# A minibinder against an ArsR/SmtB family transcription factor

The surface covered by this binder was made of target helices and short loops, with a hydrophobic middle and a rim of polar and charged side chains. It belongs to an ArsR/SmtB family metalloregulator from Streptosporangium.

Target sequence: MTPRSTVCAHADLTSHSSTKVTACPNAPCSPFLAAERVQSIRRALPTEQVVQELAQVFALLADPGRLRLTAALLHAGEMCVRDLAAVTGQSMSATSCALRLLRAHHVVQVRRAGRLAHYRLADSHMRMLFAQAITHIGHETDTRHGE

Starting binder, 70 residues: SDDEEEIDKFPLSRHARALLKFLQFRLNDKEASKAVKILILLAMYIIARRSGSKEAIDFVYRKAEKFFSQ

Predicted starting complex, target first:
């Protein structure tokens, strides 16, 4: 029954009876959560599949080689695999592998021109977001110069 | 929230919906740094594009535009 109890659906049918009071009223305060609170938090956690998919997206972003490729594409707009490898200093096979992963996550698009595959960031919004991420980090690095 | 209700209307798989809701909630976290929020927006956009939902893509773009206009 989907939205039936609906609006407070994180709810917990248990709020009602069984566990409102698990600790003695006069017990010292525990530095740890009560069991009821632990269970409540466990029920609110995202599913394992959601956690894994989220981790995969951030793992995609956490690779310096892949970030160098996106930076090269921001600068040049569109590049073939050989030129990307040359610009970033990565091998042809590593570059191709990274581009396939970025493509599978819809971060880049490929266009074929004869025998060459040319890559670009998927759209203007993807370019804007990567540009903002790179610019913001660069700005903070520059302001640390006094060390 | 209004954002969660909006996301519920998009044609999304259950997993994509859950991911977008989770990230949208974290985007509003006052303690998160600007760098973290930019990364959250980037992740949301990747998820939305993978979903194929134009509604989700437009939603994330609007959030990004609002964020960077501040």
């Amino acid at each position: 029954m989907t939205p039936r109890s609906t609006v407070c659906a994180h709810a917990d049918l248990t709020s009602h009876s069984s566990t409102k009071v698990t600790a003695c009223p006069n017990a010292p305060c525990s530095p740890f959560l009560a069991a009821e609170r632990v269970q409540s938090i466990r029920r609110a956690l995202p599913t394992e599949q959601v956690v894994q998919e989220l981790a995969q997206v951030f793992a995609l972003l956490a690779d310096p080689g892949r970030l160098r490729l996106t930076a090269a594409l921001l600068h040049a707009g569109e590049m073939c695999v050989r030129d990307l490898a040359a610009v970033t200093g990565q091998s042809m096979s590593a570059t191709s592998c990274a581009l396939r992963l970025l493509r599978a996550h819809h971060v880049v698009q490929v266009r074929r021109a004869g025998r060459l595959a040319h890559y670009r960031l998927a759209d203007s919004h993807m370019r804007m977001l990567f540009a903002q991420a790179i610019t913001h980090i660069g700005h903070e690095t520059d302001t640390r110069h006094g060390e | 929230s209004d954002d969660e209700e909006e996301i519920d209307k998009f044609p999304l798989s259950r997993h994509a919906r859950a991911l977008l809701k989770f990230l949208q909630f974290r985007l509003n976290d006052k303690e998160a740094s600007k760098a973290v929020k930019i990364l959250i927006l980037l992740a949301m956009y990747i998820i939305a594009r993978r979903s194929g939902s134009k509604e989700a893509i437009d939603f994330v773009y609007r959030k990004a535009e609002k964020f960077f206009s501040q």

All structures and binding outcomes here are computational estimates, and none was measured. Each mutant carried one or two replacements in the binder and was compared with the running best, initially the starting design.

## The hydrophobic middle and its borders

The first mutant combined L39M and L42W on the binder's third helix. L39 had only grazed the target's F58, while L42 lay against L61, L129 and F130. The pair underperformed in silico, and no reliable pose emerged. Tryptophan may have been too bulky for that site, but its effect could not be separated from the methionine's.

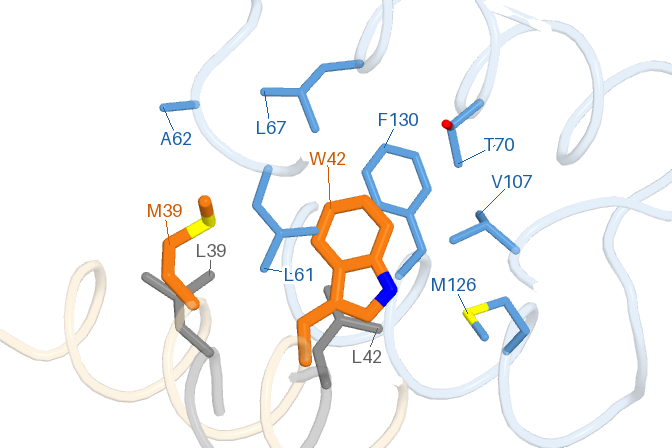
L42W and L39M near target L61, M126 and F130, with old side chains in gray, new ones in orange and target residues in blue. The close-ups each come from a single predicted structure, whose polar contacts are dashed; the text goes by what most predictions agree on, which may be fewer bonds.

R50Y replaced an arginine that rested against the target's H105 and H106. The modelled interaction got much weaker, with no dependable placement of the binder. This polar edge may suit a long, flexible, charged side chain better than a rigid ring.

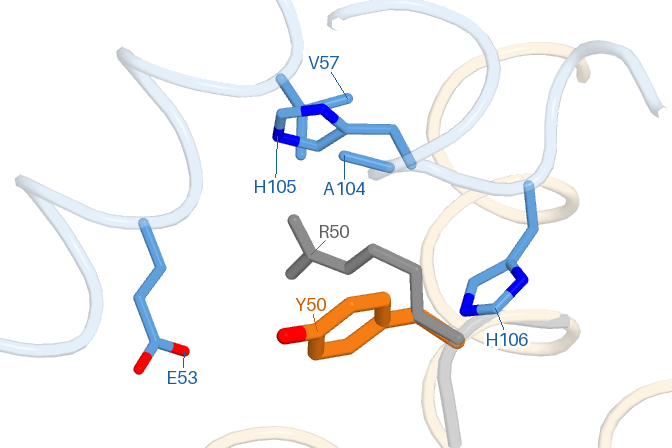
R50Y beside target E53, H105 and H106.

Binder I38 touched the target's A133 and H136, and the next mutant carried I38E. It was a poorer predicted binder, and its pose was uncertain. A carboxylate would probably pay a price for shedding water against this partly nonpolar surface.

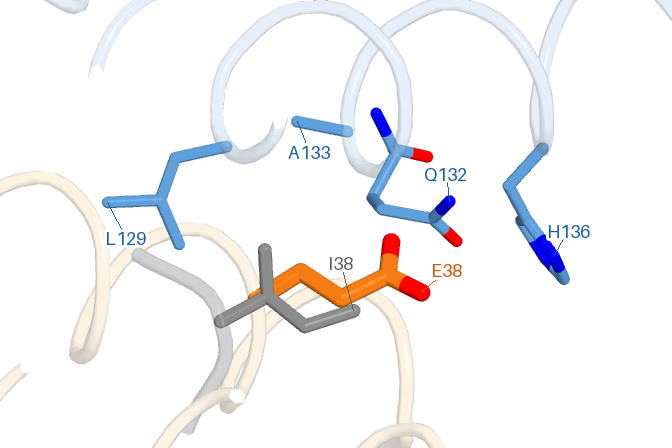
I38E with target L129, Q132, A133 and H136.

On the second helix, L23V shortened a leucine that reached the target's L54 and F58. This was predicted to impair binding, and the complex could not be modelled with confidence. Valine is also hydrophobic, but may have lacked the reach, and it favors helices less than leucine does.

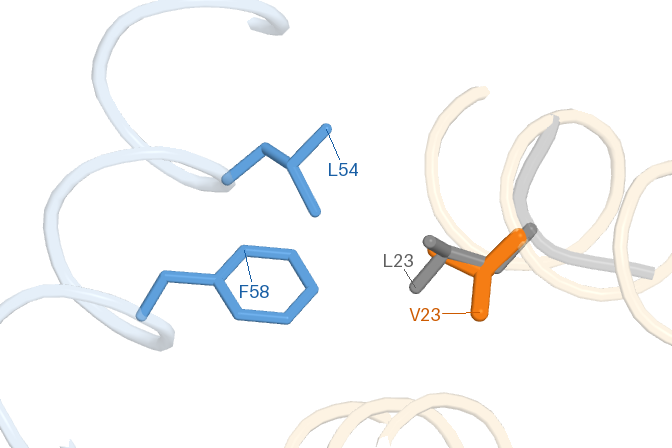
L23V opposite target L54 and F58.

I38F put an aromatic ring in place of the isoleucine that met the target's A133 and H136. The mutant underperformed in silico and had no trustworthy pose. Together with the glutamate result, this suggested that the site was sensitive to shape as well as polarity.

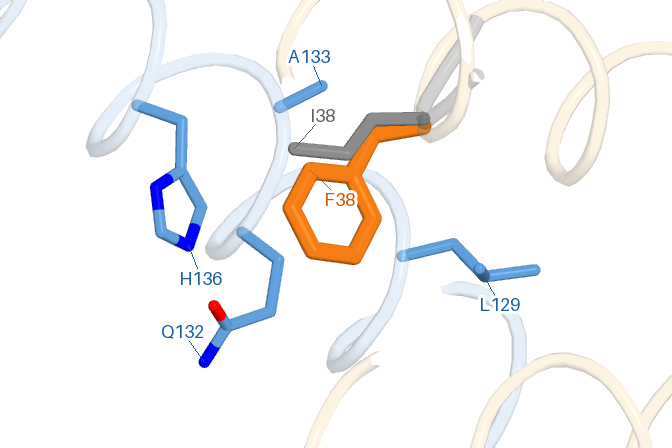
I38F near target Q132, A133 and H136.

L19F and R50N came together. L19 had nestled among the target's V50, E53 and L54, and binder R50 had leaned on H105 and H106. The pair was predicted to destabilize the complex greatly, leaving the binder's position unresolved. Both mutants that lost R50 fared badly, which fitted a need for arginine there, although the larger ring at 19 could also have contributed.

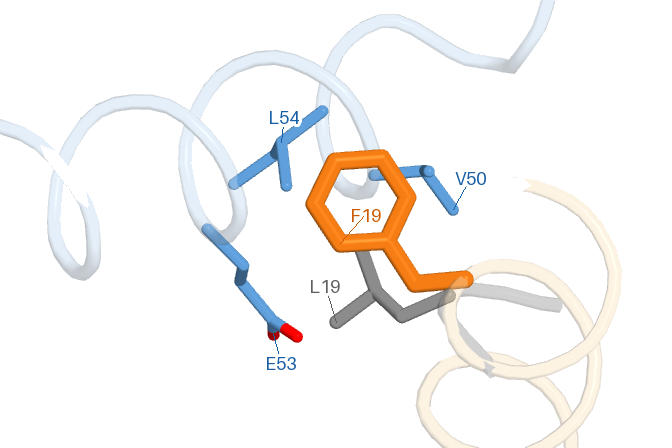
L19F, with the mutant laid onto the earlier design's pose, beside target V50, E53 and L54.

Y45E and I46M changed neighbors on the third helix. Y45 had hydrogen-bonded to the target's D123 and covered H125, M126 and L129, while I46 had contacted V57, L61, V107 and M126. The result was a far poorer predicted binder without a credible pose. Glutamate would remove the ring and put a negative charge near D123, a plausible cause, though methionine was not tested alone.

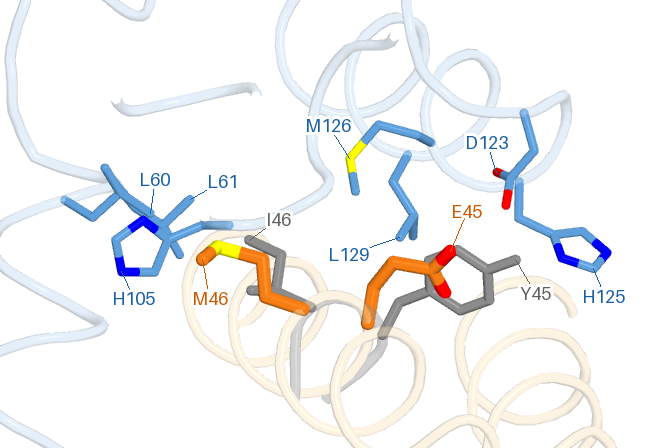
I46M and Y45E among target L61, H105, D123, H125, M126 and L129.

## The rim near target Q49 and E53

H15R replaced a second-helix histidine that touched and hydrogen-bonded to the target's Q49. The modelled interaction got stronger. Arginine gave up that hydrogen bond but lay along Q49, V50 and E53, forming a salt bridge with E53. Its length and positive charge probably let it use an acidic partner that histidine had not engaged. This mutant became the running best, and R15 was carried forward.

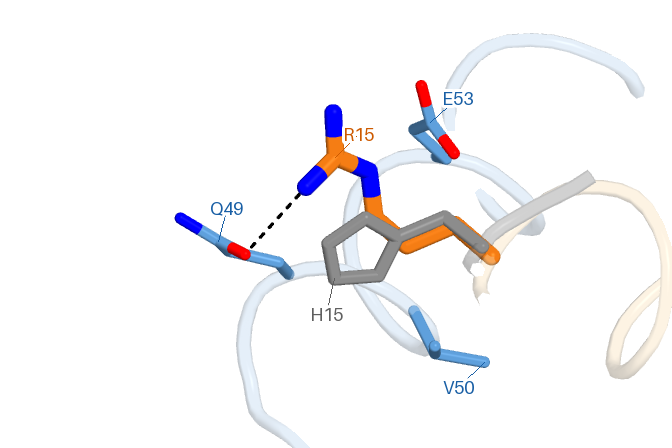
H15R alongside target Q49, V50 and E53.

## Along the second and third helices

The next mutant paired L41H with I46A. L41 had only brushed the target's L129, whereas I46 sat against L61, V107 and M126. Binding was predicted to be severely impaired, and no convincing arrangement was found. Alanine could have left a cavity, and histidine brought polarity close to a target leucine, so either might have been responsible.

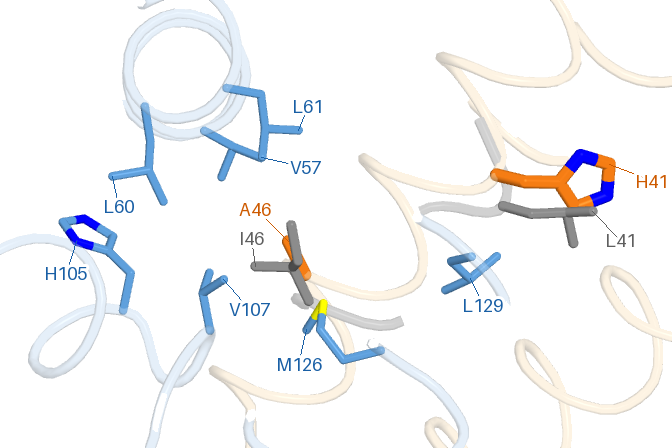
I46A and L41H with target V57, L61, V107, M126 and L129.

I38L and L39I swapped two isomeric side chains. In the running best, I38 met the target's Q132, A133 and H136, and L39 made marginal contact with F58. The mutant underperformed in silico by a wide margin. Yet L38 kept the same partners, and I39 rested more fully on F58, so the contacts did not explain the loss. Altered branching may have disturbed the fit or the binder's own core.

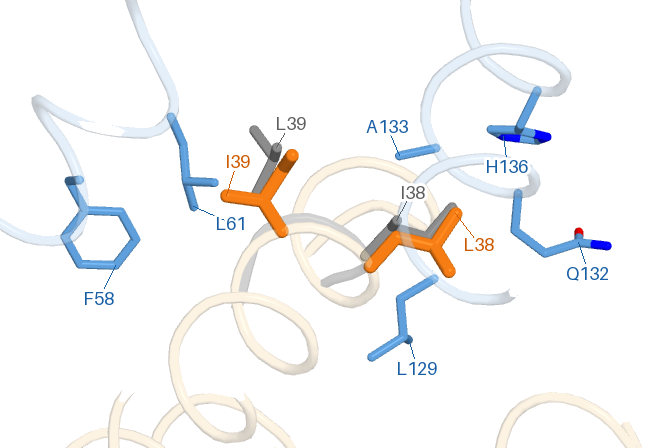
I38L and L39I facing target F58, Q132, A133 and H136.

L19A trimmed the leucine lying among the target's V50, E53 and L54. It was predicted to destabilize the complex. Alanine retained only E53, while binder F22 picked up the target's P46 and V50, and binder I47 reached E53. These additions apparently could not make up for the leucine's hydrophobic contact.

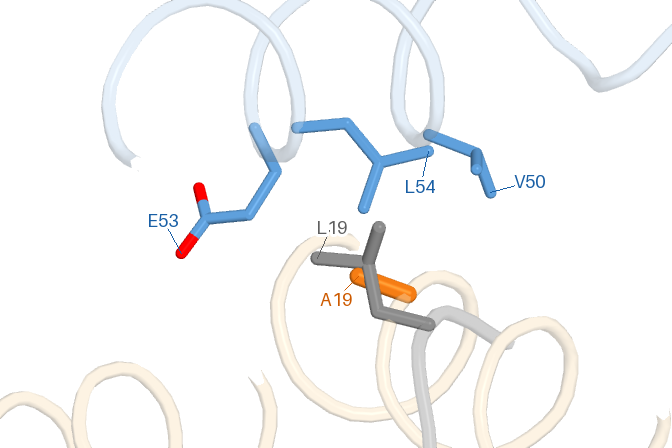
L19A across from target V50, E53 and L54.

## The patch from target D123 to I137

Y45R replaced the tyrosine that hydrogen-bonded to the target's D123 and lay over H125, M126 and L129. The modelled interaction became much weaker, and the pose could not be established. Arginine might in principle pair with aspartate, but a complementary charge seemed no substitute for a ring holding a hydroxyl in place.

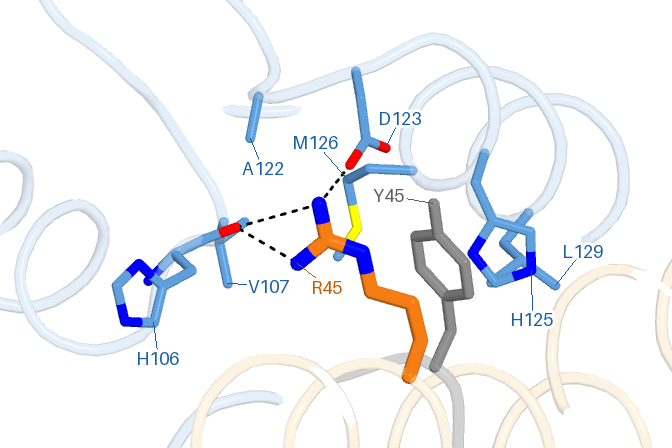
Y45R near target D123, H125, M126 and L129.

On the binder's fourth helix, F68 touched the target's L129 and Q132 in the running best. F68L made a far poorer predicted binder. Leucine contacted M128 and Q132 but no longer L129, suggesting that the broader aromatic face was needed to cover this patch.

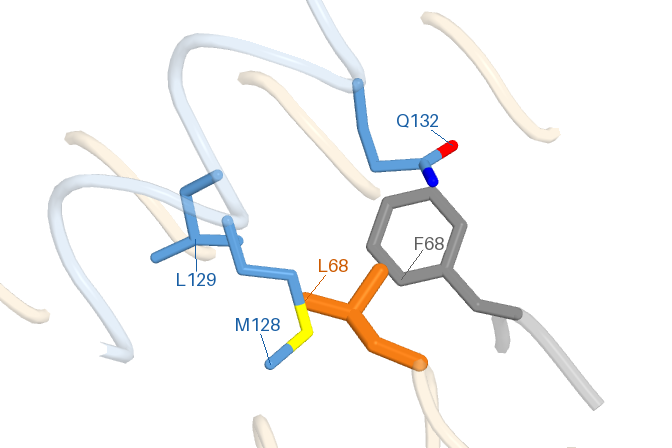
F68L against target M128, L129 and Q132.

A64I, a turn earlier on that helix, enlarged an alanine that scarcely reached the target's L129. This mutant outperformed the running best in silico. Isoleucine settled against H125 and L129, probably filling spare space with nonpolar surface. Elsewhere, binder L41 gained contact with L129, L42 with M126 and R49 with H106, while binder L23 lost F58, I38 lost H136 and Y45 lost L129. I64 joined R15 in the new running best.

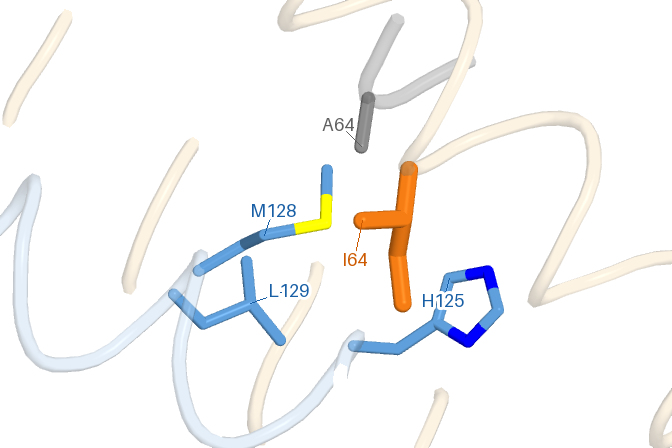
A64I beside target H125, M128 and L129.

A16K and A35F replaced alanines at separate edges of the interface. A16 had no consistent target partner, and A35 only skimmed the target's H136. Together they were predicted to improve binding. K16 formed a salt bridge with the target's E53, and F35 spread across A133, H136 and I137. Binder R15 lay more against Q49 and less against E53, and binder I46 and R50 gained contact with H105. Both the added charge pair and the extra buried surface were plausible benefits, but neither was isolated. Both replacements entered the running best.

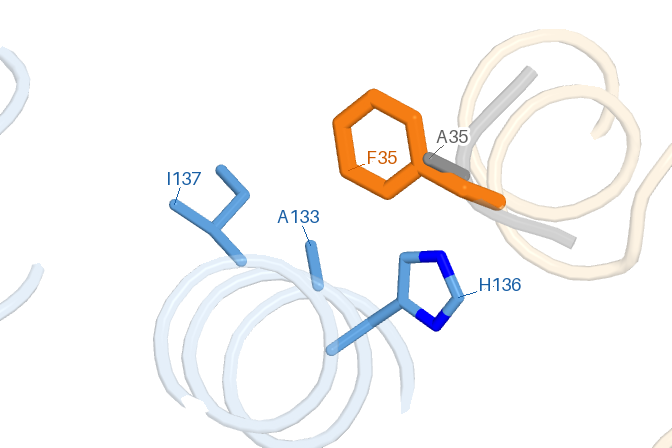
A35F next to target A133, H136 and I137.

Y45F removed just the hydroxyl from the tyrosine that hydrogen-bonded to the target's D123 and touched H125 and M126. The complex was predicted to be greatly destabilized. The ring kept these neighbors and added L129, but the hydrogen bond was gone. Binder R49 gained a hydrogen bond to the target's H106 backbone, and binder L42 lost M126. With the earlier replacements at 45, this suggested that the site needed ring and hydroxyl together.

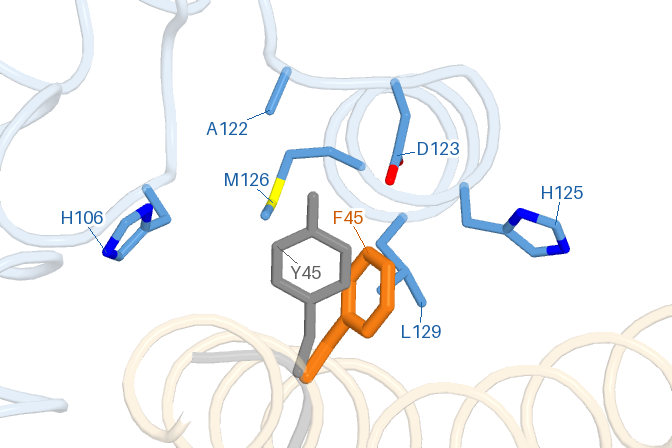
Y45F among target D123, H125, M126 and L129.

Another mutant combined L23Y and F35L. L23 had touched the target's L54, and F35 had covered A133, H136 and I137. It was a much poorer predicted binder. Y23 still met L54, but L35 only grazed A133 and H136 and missed I137. The lost coverage was a likely contributor, although tyrosine's bulk at 23 may also have hurt.

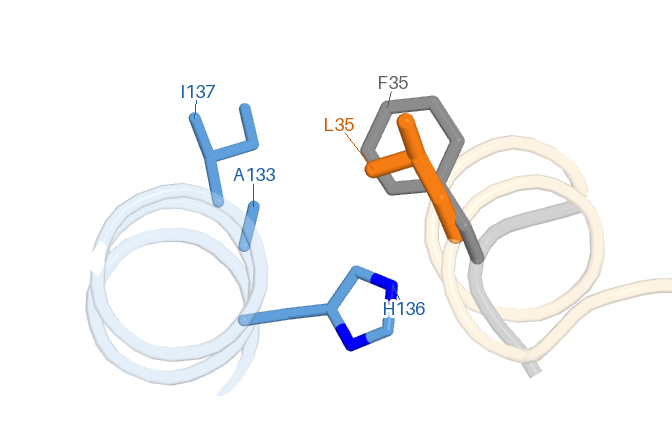
F35L with target A133, H136 and I137.

R49N replaced a binder arginine that lay against the target's H106 and formed a salt bridge with D123. The modelled interaction weakened sharply. Asparagine, shorter and neutral, kept H106 but lost the salt bridge. Binder Y61 also lost a hydrogen bond to D123, and L42 lost M126. New contacts from binder Y45 to L129 and I47 to V57 apparently did not offset the disruption around the aspartate.

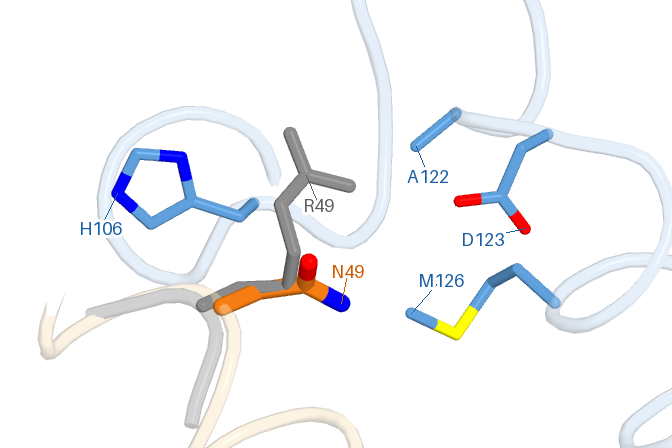
R49N near target H106, A122 and D123.

## The interface as a whole

The best design overall carried H15R, A16K, A35F and A64I. It far outperformed the starting design in silico, and its interface was predicted with confidence.

Final sequence: SDDEEEIDKFPLSRRKRALLKFLQFRLNDKEASKFVKILILLAMYIIARRSGSKEAIDFVYRKIEKFFSQ

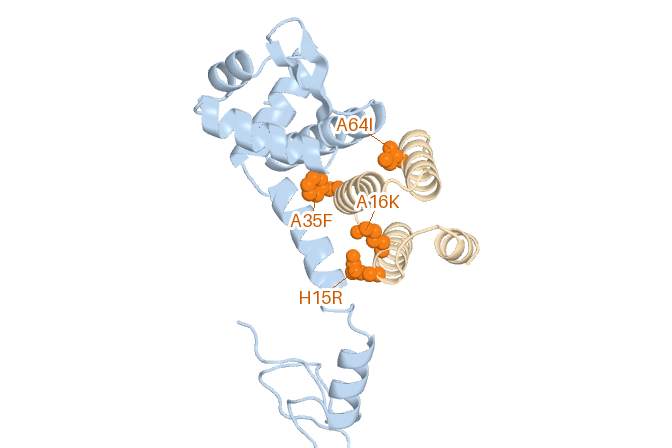
The final complex, with the target in pale blue, the binder in pale orange and side chains that differ from the start as orange spheres.

The predictions favored a well-fitted aliphatic center. Binder L19 and L23 covered the target's L54 region, L42 lay against L61, M126, L129 and F130, I46 met V57 and V107, and I38 sat by A133. The support for L42 and I46 came from their contacts and from double mutants only. Around this center, the models favored larger hydrophobic side chains: I64 and F68 over the target's L129 and, within a paired change, F35 over A133, H136 and I137.

At the rim, the predictions favored specific polar partners. The target's D123 was best served by binder Y45 and R49, with Y61 adding a hydrogen bond. Target E53 suited long, positive side chains at binder position 15 and perhaps 16, and target H105 suited binder R50.

The changes to avoid, by these predictions, were shrinking L19, L23 or F68, putting an acid or an aromatic ring at 38, giving up the arginine at 49 or 50, and replacing Y45, even with phenylalanine.